# Substitutions in a minibinder against a Paracidovorax protein

The target is a glyoxalase/bleomycin resistance/dioxygenase family protein from Paracidovorax, possibly a single domain of it.

Target sequence: MISFIFPNIFFQDPGLLLQFYVVELSLFEISADYGMNSRLIVAKENPNVGLVISEGDPAPVSSRPLFTMVVTEIEALFHRLANFNFSTGAELLTKQSLFEWPLGQNMTLKDPAGNIFIIERPYAA

Starting binder sequence: SEEEAVRLLNFIEDLNELREYFEEVEPSEEERNEMKKELAEKYNYVYNPETKRFRPKSEAEAAA

Modelled complex:
Amino acid sequence: MISFIFPNIFFQDPGLLLQFYVVELSLFEISADYGMNSRLIVAKENPNVGLVISEGDPAPVSSRPLFTMVVTEIEALFHRLANFNFSTGAELLTKQSLFEWPLGQNMTLKDPAGNIFIIERPYAA
Amino acid sequence: SEEEAVRLLNFIEDLNELREYFEEVEPSEEERNEMKKELAEKYNYVYNPETKRFRPKSEAEAAA
């Protein structure tokens, strides 16, 4: 029985990834240290959602999103991130306003390793 | 219906390209709204910039 799925994110400097996801994005916290410069981070209010951040060569980057984080509130988060000066090399790719499509509102970010991901608030049914 | 599902998938693909265009070009909000309206019409949707919602044209006409 599958309980959790934790994607692995690799970078030569995993400390920048931790700084971005835990401190700058402020949606995750460190949950475990596996040694060999590898750590599990989990969502602050949902420990079943997480990423394993490890030292290593990053996967080839793509313009396609690597994953989507589904959230219940997006407007305040967007405003905070739009006014934030990322020190890690991360970037909020969505400019001016959230993107609307039939399924909800979203924004797109790039982490320090160059991975693109989406944060989305689905519309209620 | 399968036809409506295929239309929505194609709409989503074009919307993904539009999102990338907005990220790269950063057009004005007025230009963004016009491009959303044009793309919506291609797929029998209506984009309302006041509500910031896409709706199928049949649903939008019934609600009016």
């Amino acid at each position: 029985m599958i309980s959790f799925i934790f994607p692995n994110i690799f970078f030569q400097d995993p400390g920048l990834l931790l700084q971005f996801y835990v401190v700058e994005l402020s949606l995750f916290e460190i949950s475990a240290d596996y040694g060999m410069n590898s750590r599990l981070i989990v969502a602050k209010e949902n420990p079943n959602v997480g990423l394993v951040i490890s030292e290593g060569d990053p996967a080839p980057v793509s313009s396609r999103p690597l994953f989507t984080m589904v959230v219940t509130e997006i407007e305040a988060l967007f405003h905070r991130l739009a006014n934030f000066n990322f020190s890690t090399g991360a970037e909020l790719l969505t400019k001016q306003s959230l993107f609307e499509w039939p399924l909800g509102q979203n924004m797109t970010l790039k982490d320090p390793a160059g991975n693109i991901f989406i944060i989305e608030r689905p519309y209620a049914a | 219906s399968e036809e409506e599902a295929v239309r929505l998938l194609n709409f989503i693909e074009d919307l993904n390209e539009l999102r990338e265009y907005f990220e790269e070009v950063e057009p004005s909000e007025e230009e963004r709204n016009e491009m959303k309206k044009e793309l919506a019409e291609k797929y029998n949707y209506v984009y309302n910039p006041e509500t910031k919602r896409f709706r199928p044209k049949s649903e939008a006409e019934a609600a009016a």

Every structure and outcome here is a computational prediction, untested by experiment.

## Arg19 to Lys

What is the predicted binding outcome of changing the binder's Arg19 to Lys? A reduction, so the starting sequence remains the working design.

Arg19, in the first helix, lies against the target's Phe99 and hydrogen-bonds to its Thr108. With lysine, the binder has no reliable placement. The positive charge survives, which suggests that arginine's reach or its flat, hydrogen-bonding tip matters too.

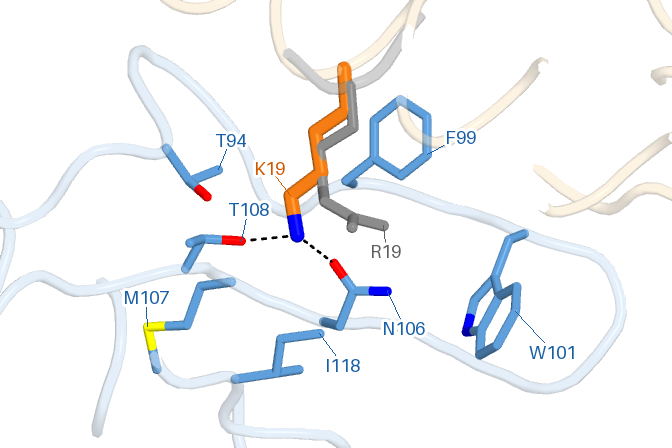
Binder Arg19 (old side chain, gray) to Lys (new, orange), with target residues in blue, including Phe99, Trp101 and Thr108. In every panel, a dashed line is a polar contact in that particular model; the discussion ignores those that don't recur across predictions.

## Glu23 to Ala and Glu26 to Ala

For predicted binding, is replacing both Glu23 and Glu26 with Ala an upgrade or a downgrade? A large downgrade.

Glu23, in the first helix, touches the target's Leu93 and hydrogen-bonds to its Thr108. Glu26, in the following loop, rests against target Lys95. The variant finds no dependable position. Alanine is probably too short to maintain these contacts, though this step cannot say which loss matters more.

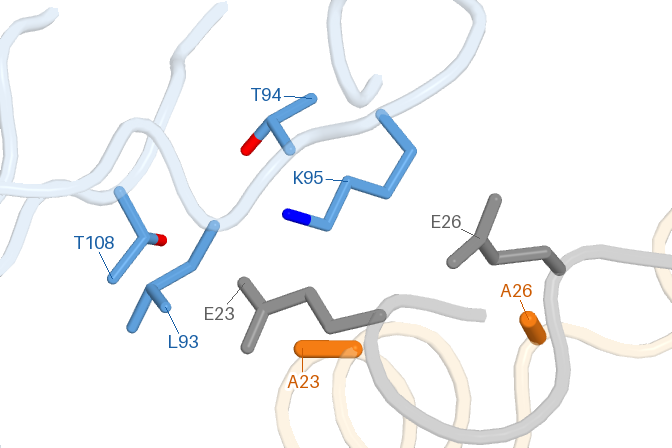
Binder Glu23 to Ala and Glu26 to Ala, with target Leu93, Thr94, Lys95 and Thr108.

## Phe54 to Met

Does Phe54 to Met compromise binding? No, predicted binding is intact, but with no gain the working design keeps Phe54.

From the binder's second strand, Phe54 meets the target's Glu100, Trp101 and Pro102. Methionine retains Trp101 and Pro102, while binder Ile12 loses touch with Trp101 and binder Leu15 with target Phe99. A sizeable nonpolar side chain seems sufficient here, even without a ring.

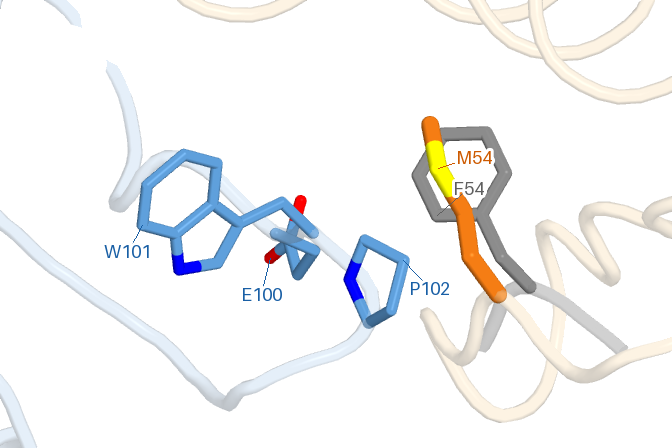
Binder Phe54 to Met, with target Glu100, Trp101 and Pro102.

## Leu8 to Arg and Arg53 to Leu

Which is predicted to bind more tightly, the working design or a variant with Leu8 to Arg and Arg53 to Leu? Neither; they look equivalent, and the pair is left behind.

In the first helix, arginine gives up Leu8's contact with target Pro102, and binder Leu18 replaces Leu15 against target Phe99. In the second strand, leucine leans on target Tyr123 as Arg53 did, suggesting that this contact needs no charge. The individual effects could also offset each other.

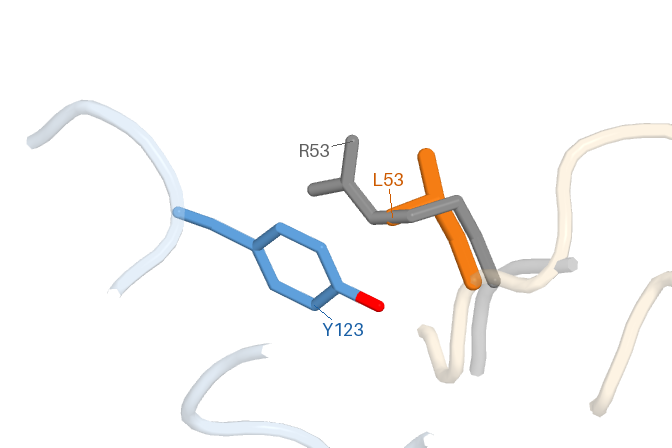
Binder Arg53 to Leu, with target Tyr123.

## Leu15 to Trp and Glu29 to Asp

What happens to predicted binding with Leu15 to Trp and Glu29 to Asp? It gets much weaker.

Leu15, in the first helix, nestles against the target's Phe99, Trp101 and Pro102, whereas Glu29, in the second, has no lasting target contact. The variant cannot be placed with confidence. Crowding by the bulky tryptophan is the likelier cause, although neither substitution is tested alone.

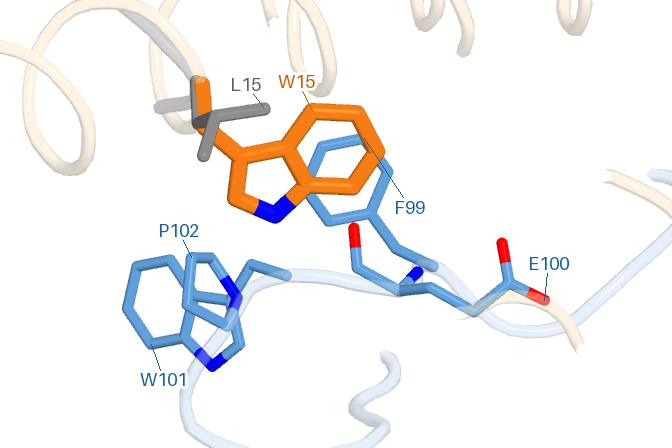
Binder Leu15 to Trp, laid onto the earlier design's pose, with target Phe99, Glu100, Trp101 and Pro102.

## Arg53 to Asn

Is the Arg53 to Asn version expected to be a better binder than the working design? No, a poorer one.

Arg53 lies against the target's Tyr123, and with asparagine the binding arrangement becomes uncertain. Since leucine kept that contact, the tyrosine ring may want nonpolar surface, which arginine's long stem also supplies and the short, polar asparagine largely lacks.

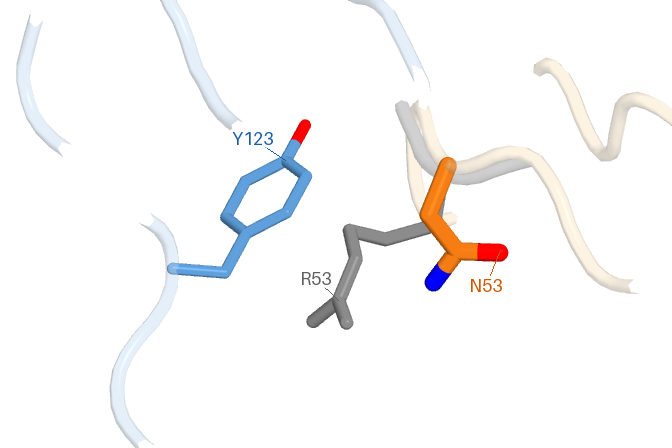
Binder Arg53 to Asn, with target Tyr123.

## Pro27 to Ser and Arg32 to Val

What is the predicted outcome of Pro27 to Ser together with Arg32 to Val? A large reduction in binding.

Pro27, in the loop between the helices, only grazes target Gln96. Arg32, in the second helix, lies against Gln96 and hydrogen-bonds to it and to the backbone of target Lys95. No trustworthy complex emerges for the variant. Valine's side chain cannot make those bonds, and serine may loosen the loop, so either could be responsible.

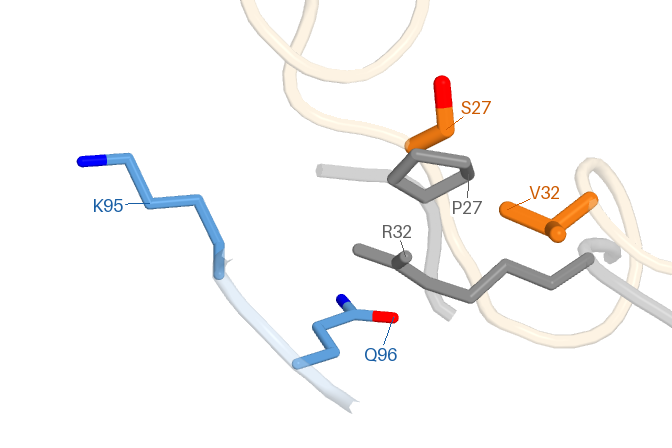
Binder Arg32 to Val and Pro27 to Ser, with target Lys95 and Gln96.

## Arg19 to Phe

Is Arg19 to Phe an upgrade or a downgrade for predicted binding? A severe downgrade.

A ring might seem a natural partner for the target's Phe99, but it cannot replace arginine's hydrogen bond to target Thr108, and the binder no longer settles into a clear position. Together with lysine, this suggests that neither charge nor nonpolar bulk is enough at this site.

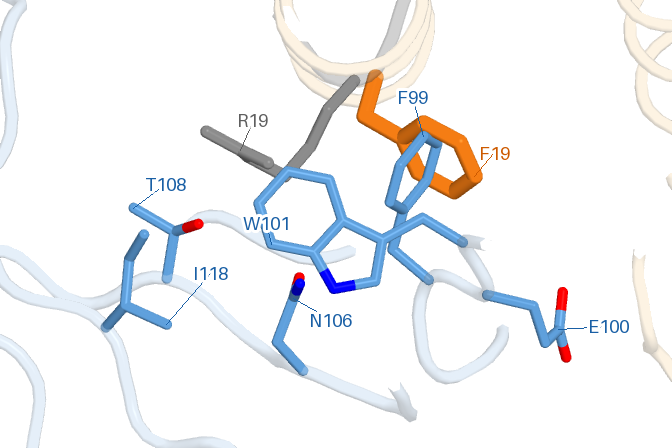
Binder Arg19 to Phe, laid onto the earlier design's pose, with target residues including Phe99, Trp101, Asn106 and Thr108.

## Glu23 to Met

Does Glu23 to Met compromise binding? It doesn't; it strengthens predicted binding, and Met23 enters the working design.

Methionine keeps the contact with target Leu93 and trades glutamate's hydrogen bond to target Thr108 for close packing against it. Binder Leu18 also takes over from Leu15 at target Phe99. A long, uncharged side chain plausibly suits the leucine and the threonine's methyl group, while sparing the cost of partly burying a charge.

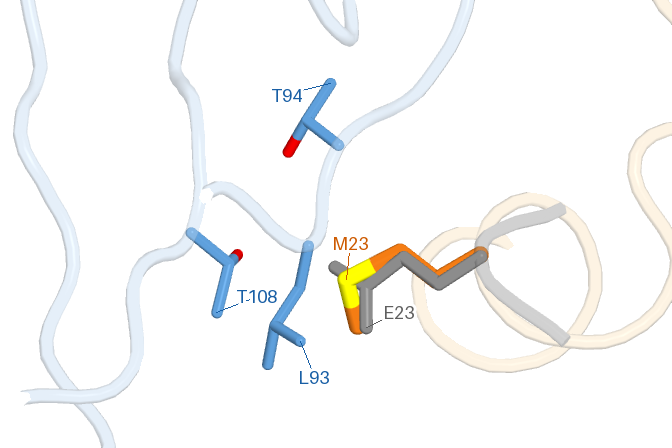
Binder Glu23 to Met, with target Leu93, Thr94 and Thr108.

## Phe11 to Met and Glu20 to Asp

Which should bind more tightly, the working design, now carrying Met23, or its variant with Phe11 to Met and Glu20 to Asp? Neither; the predictions look alike, and the pair is not kept.

Both sit in the first helix. Methionine only brushes target Pro102, where Phe11 made firm contact, and aspartate loses Glu20's faint touch on target Ser63. Binder Leu8, Ile12 and Leu15 pick up contacts as Leu18, Tyr45 and Phe54 shed some, so the changes may roughly cancel.

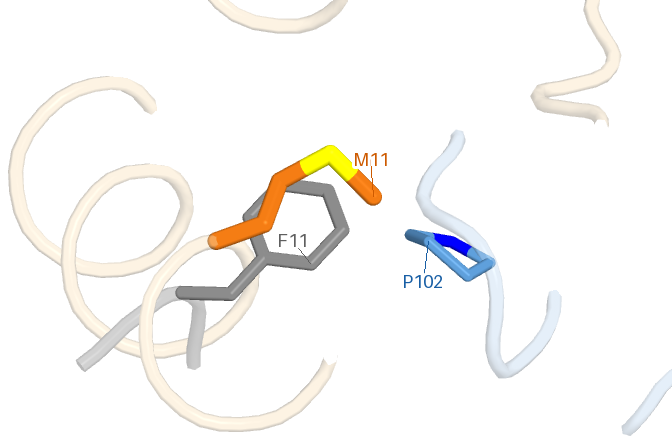
Binder Phe11 to Met, with target Pro102.

## Tyr47 to Met

What happens to binding if Tyr47 becomes Met? It is predicted to weaken.

Tyr47, in the first strand, just reaches target Glu100, and methionine makes no persistent target contact. Contacts around the first helix shuffle much as in the previous step, but binder Lys36 also loses its salt bridge to Glu100. The ring may help hold neighboring binder side chains in place, an indirect role that its own slight contact would not reveal.

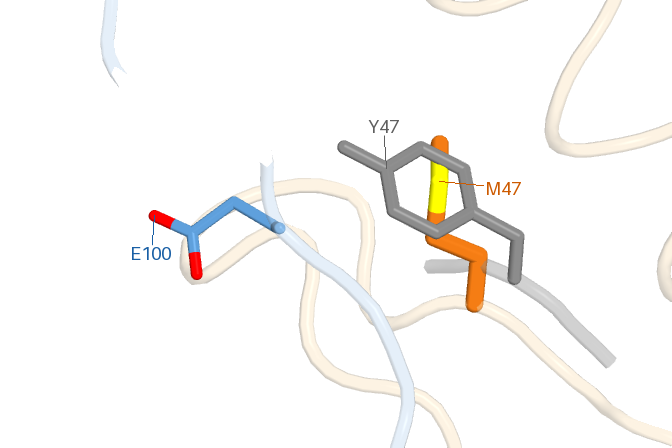
Binder Tyr47 to Met, with target Glu100.

## Phe11 to Leu

Is the Phe11 to Leu version predicted to be the better binder? Yes, and Leu11 joins the working design.

Leucine keeps the contact with target Pro102. Binder Leu8 and Ile12 now meet that proline too, and Ile12 reaches target Leu103. In exchange, binder Leu18 and Tyr45 lose their contacts, and binder Lys52 its backbone hydrogen bond to target Tyr123. The compact leucine may let the helix fit closely around the target's loop while holding Pro102 better than methionine did.

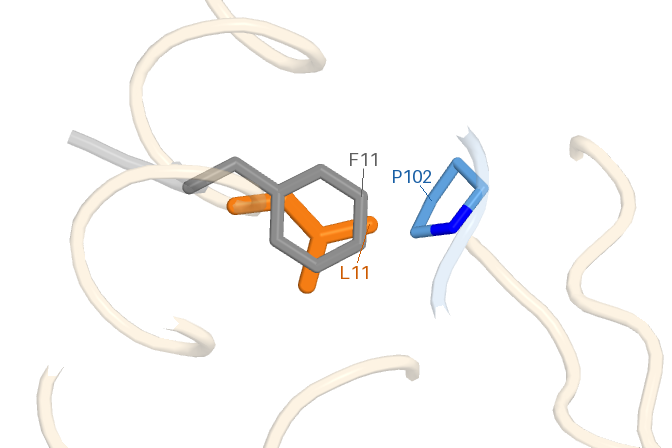
Binder Phe11 to Leu, with target Pro102.

## Arg19 to Phe, alongside Leu11 and Met23

What is the predicted binding outcome of Arg19 to Phe in this updated design? Again, a large reduction.

Arg19 still touches target Phe99 and hydrogen-bonds to target Thr108, and phenylalanine again leaves the binder without a convincing placement. The gains elsewhere along the helix apparently cannot stand in for this arginine.

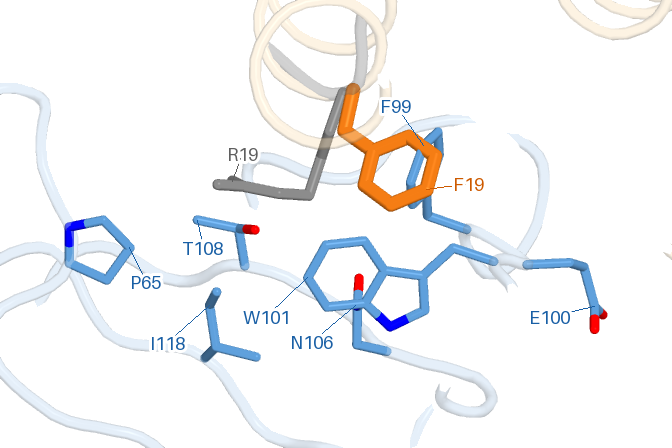
Binder Arg19 to Phe, laid onto the earlier design's pose, with target residues including Pro65, Phe99, Trp101 and Thr108.

## Glu50 to Lys

For predicted binding, is Glu50 to Lys an upgrade or a downgrade? Neither; it is a sideways move, and Glu50 stays.

This position lies in the loop between the binder's strands, where neither side chain engages the target consistently. That probably explains why even reversing the charge matters so little.

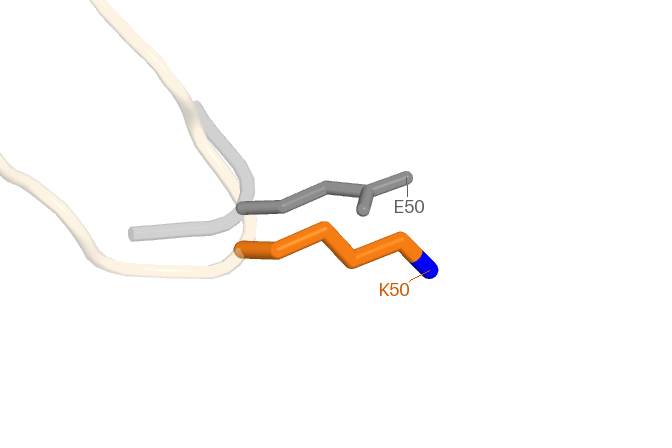
Binder Glu50 to Lys, with no target residue near enough to draw.

## Ile12 to Val and Arg19 to His

Do Ile12 to Val and Arg19 to His compromise binding? Yes, predicted binding suffers badly.

The shorter valine keeps target Trp101 but lets go of Pro102 and Leu103. Histidine touches target Thr94 and Phe99, without arginine's hydrogen bond to Thr108. Binder Leu15, Asn16 and Met23 also lose contacts, and gains at binder Lys52 and Phe54 do not appear to compensate. Earlier steps cast suspicion on losing Arg19, but valine may contribute.

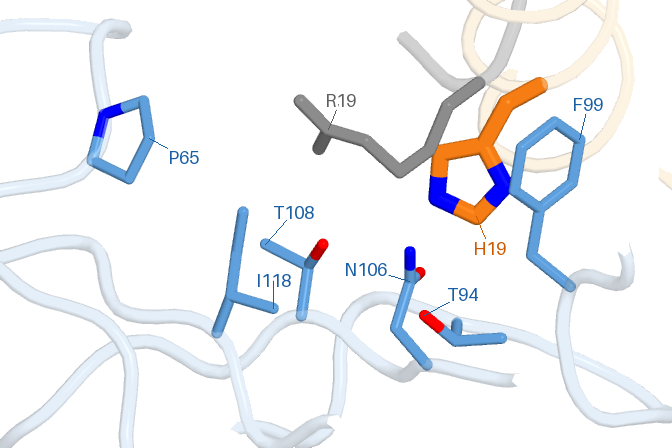
Binder Arg19 to His, with target residues including Thr94, Phe99, Asn106 and Thr108.

## Arg55 to Ile

Which is expected to bind more tightly, the Arg55 to Ile variant or the working design? They look equivalent, so Arg55 remains.

Although it follows Arg53 and Phe54 in the second strand, this position makes no regular target contact with either side chain. Swapping a charged group for a nonpolar one therefore seems to leave the interface undisturbed.

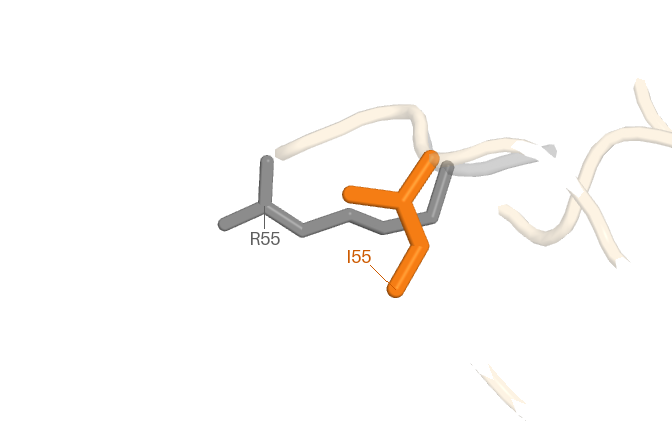
Binder Arg55 to Ile, with no target residue within drawing range.

## Asn16 to Met and Tyr47 to Phe

What happens to predicted binding with Asn16 to Met and Tyr47 to Phe? It improves, and both are carried forward.

In the first helix, Met16 lies against target Trp101 as asparagine did, offering more nonpolar surface to the ring. Binder Arg19 gains contact with Trp101 and a hydrogen bond to target Asn106. Phe47, like the tyrosine in this design, has no steady hold on the target, but it preserves the ring that Tyr47 to Met removed. Met16 is a plausible source of the gain, though the credit cannot be divided.

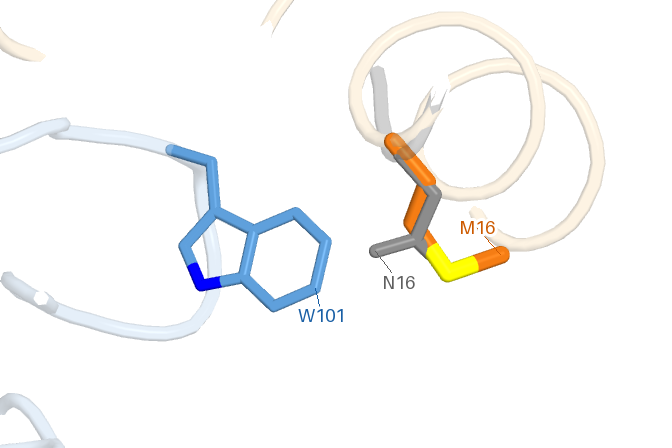
Binder Asn16 to Met, with target Trp101.

## Lys52 to Arg

Is the Lys52 to Arg version a better binder in the prediction? No, it is poorer, and Lys52 stays.

Lys52, in the second strand, rests against target Glu100. Arginine keeps this contact and adds salt bridges to target Glu75 and Glu100 and a backbone hydrogen bond to target Tyr123. Binder Arg32 also regains its bond to the target's Lys95 backbone. However, binder Lys36 loses its contact with target Phe99 and its hydrogen bond to the Glu100 backbone. Those losses may outweigh the gains, but the contacts do not clearly explain the result.

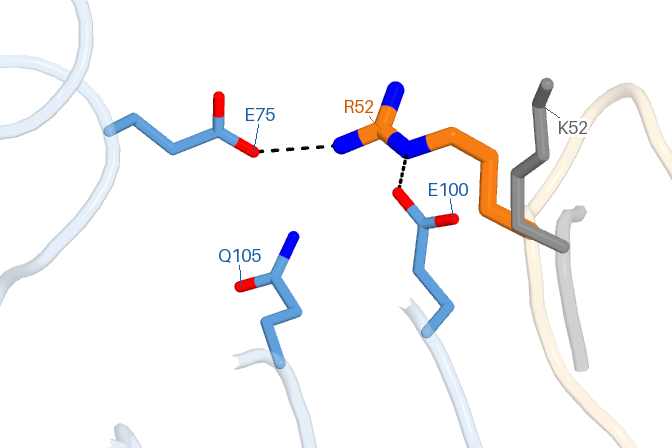
Binder Lys52 to Arg, with target Glu75, Glu100 and Gln105.

## Glu26 to Asp

What is the predicted binding outcome of Glu26 to Asp? No meaningful shift, so Glu26 is retained.

From the loop, aspartate still meets target Lys95 and adds a hydrogen bond to target Gln96. The backbone of binder Pro27 also bonds to Gln96, while binder Arg32 stops doing so. The glutamine appears simply to exchange partners, and either acid suits the neighboring lysine.

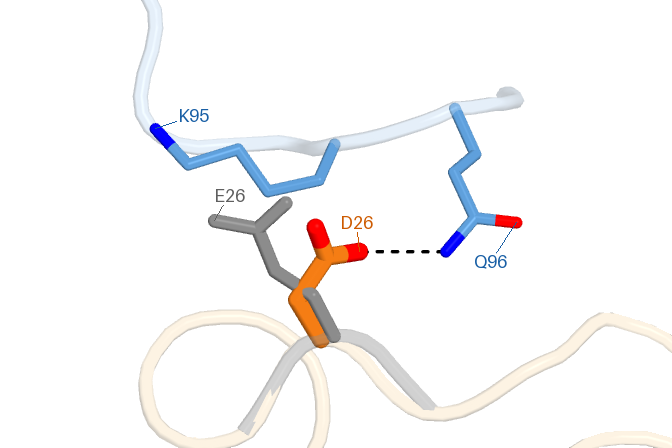
Binder Glu26 to Asp, with target Lys95 and Gln96.

## The resulting design and what the target favors

The best design overall carries Phe11 to Leu, Asn16 to Met, Glu23 to Met and Tyr47 to Phe. It is predicted to bind far better than the starting binder, with a confidently modelled interface.

Final binder sequence: SEEEAVRLLNLIEDLMELREYFMEVEPSEEERNEMKKELAEKYNYVFNPETKRFRPKSEAEAAA

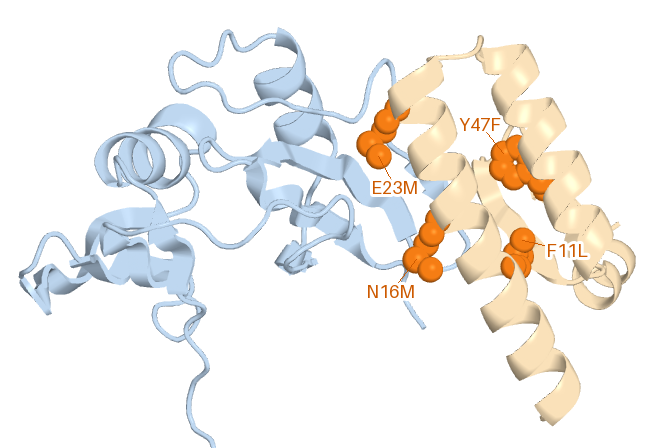
The whole final complex, with the target pale blue, the binder pale orange and the side chains that differ from the start as orange spheres.

The predictions favor nonpolar side chains around the target's Phe99, Trp101, Pro102 and Leu103, supplied by binder Leu8, Ile12, Leu15, Met16, Phe22 and Phe54. Leucine is preferred at binder position 11, although its direct contact does not persist in the final model. Position 23 favors methionine against target Leu93, Thr94 and Thr108, and position 47 seems to need a ring.

Among the binder's polar residues, Arg19 has the strongest support: it ends up against target Phe99 and Trp101, hydrogen-bonded to Asn106, and every variant replacing it fares worse. Around it, the predictions favor an acid at binder position 26 beside target Lys95, Arg32 bonding to target Gln96, Lys36 and Lys52 at target Glu100, and arginine or leucine at position 53 against target Tyr123.

They argue against Met47, Arg52 and Asn53 in the binder. More tentatively, since these come only in pairs, they discourage Val12, Trp15, alanine at 23 and 26, and Ser27 with Val32. Above all, they favor keeping Arg19 and fitting moderately sized nonpolar side chains around it.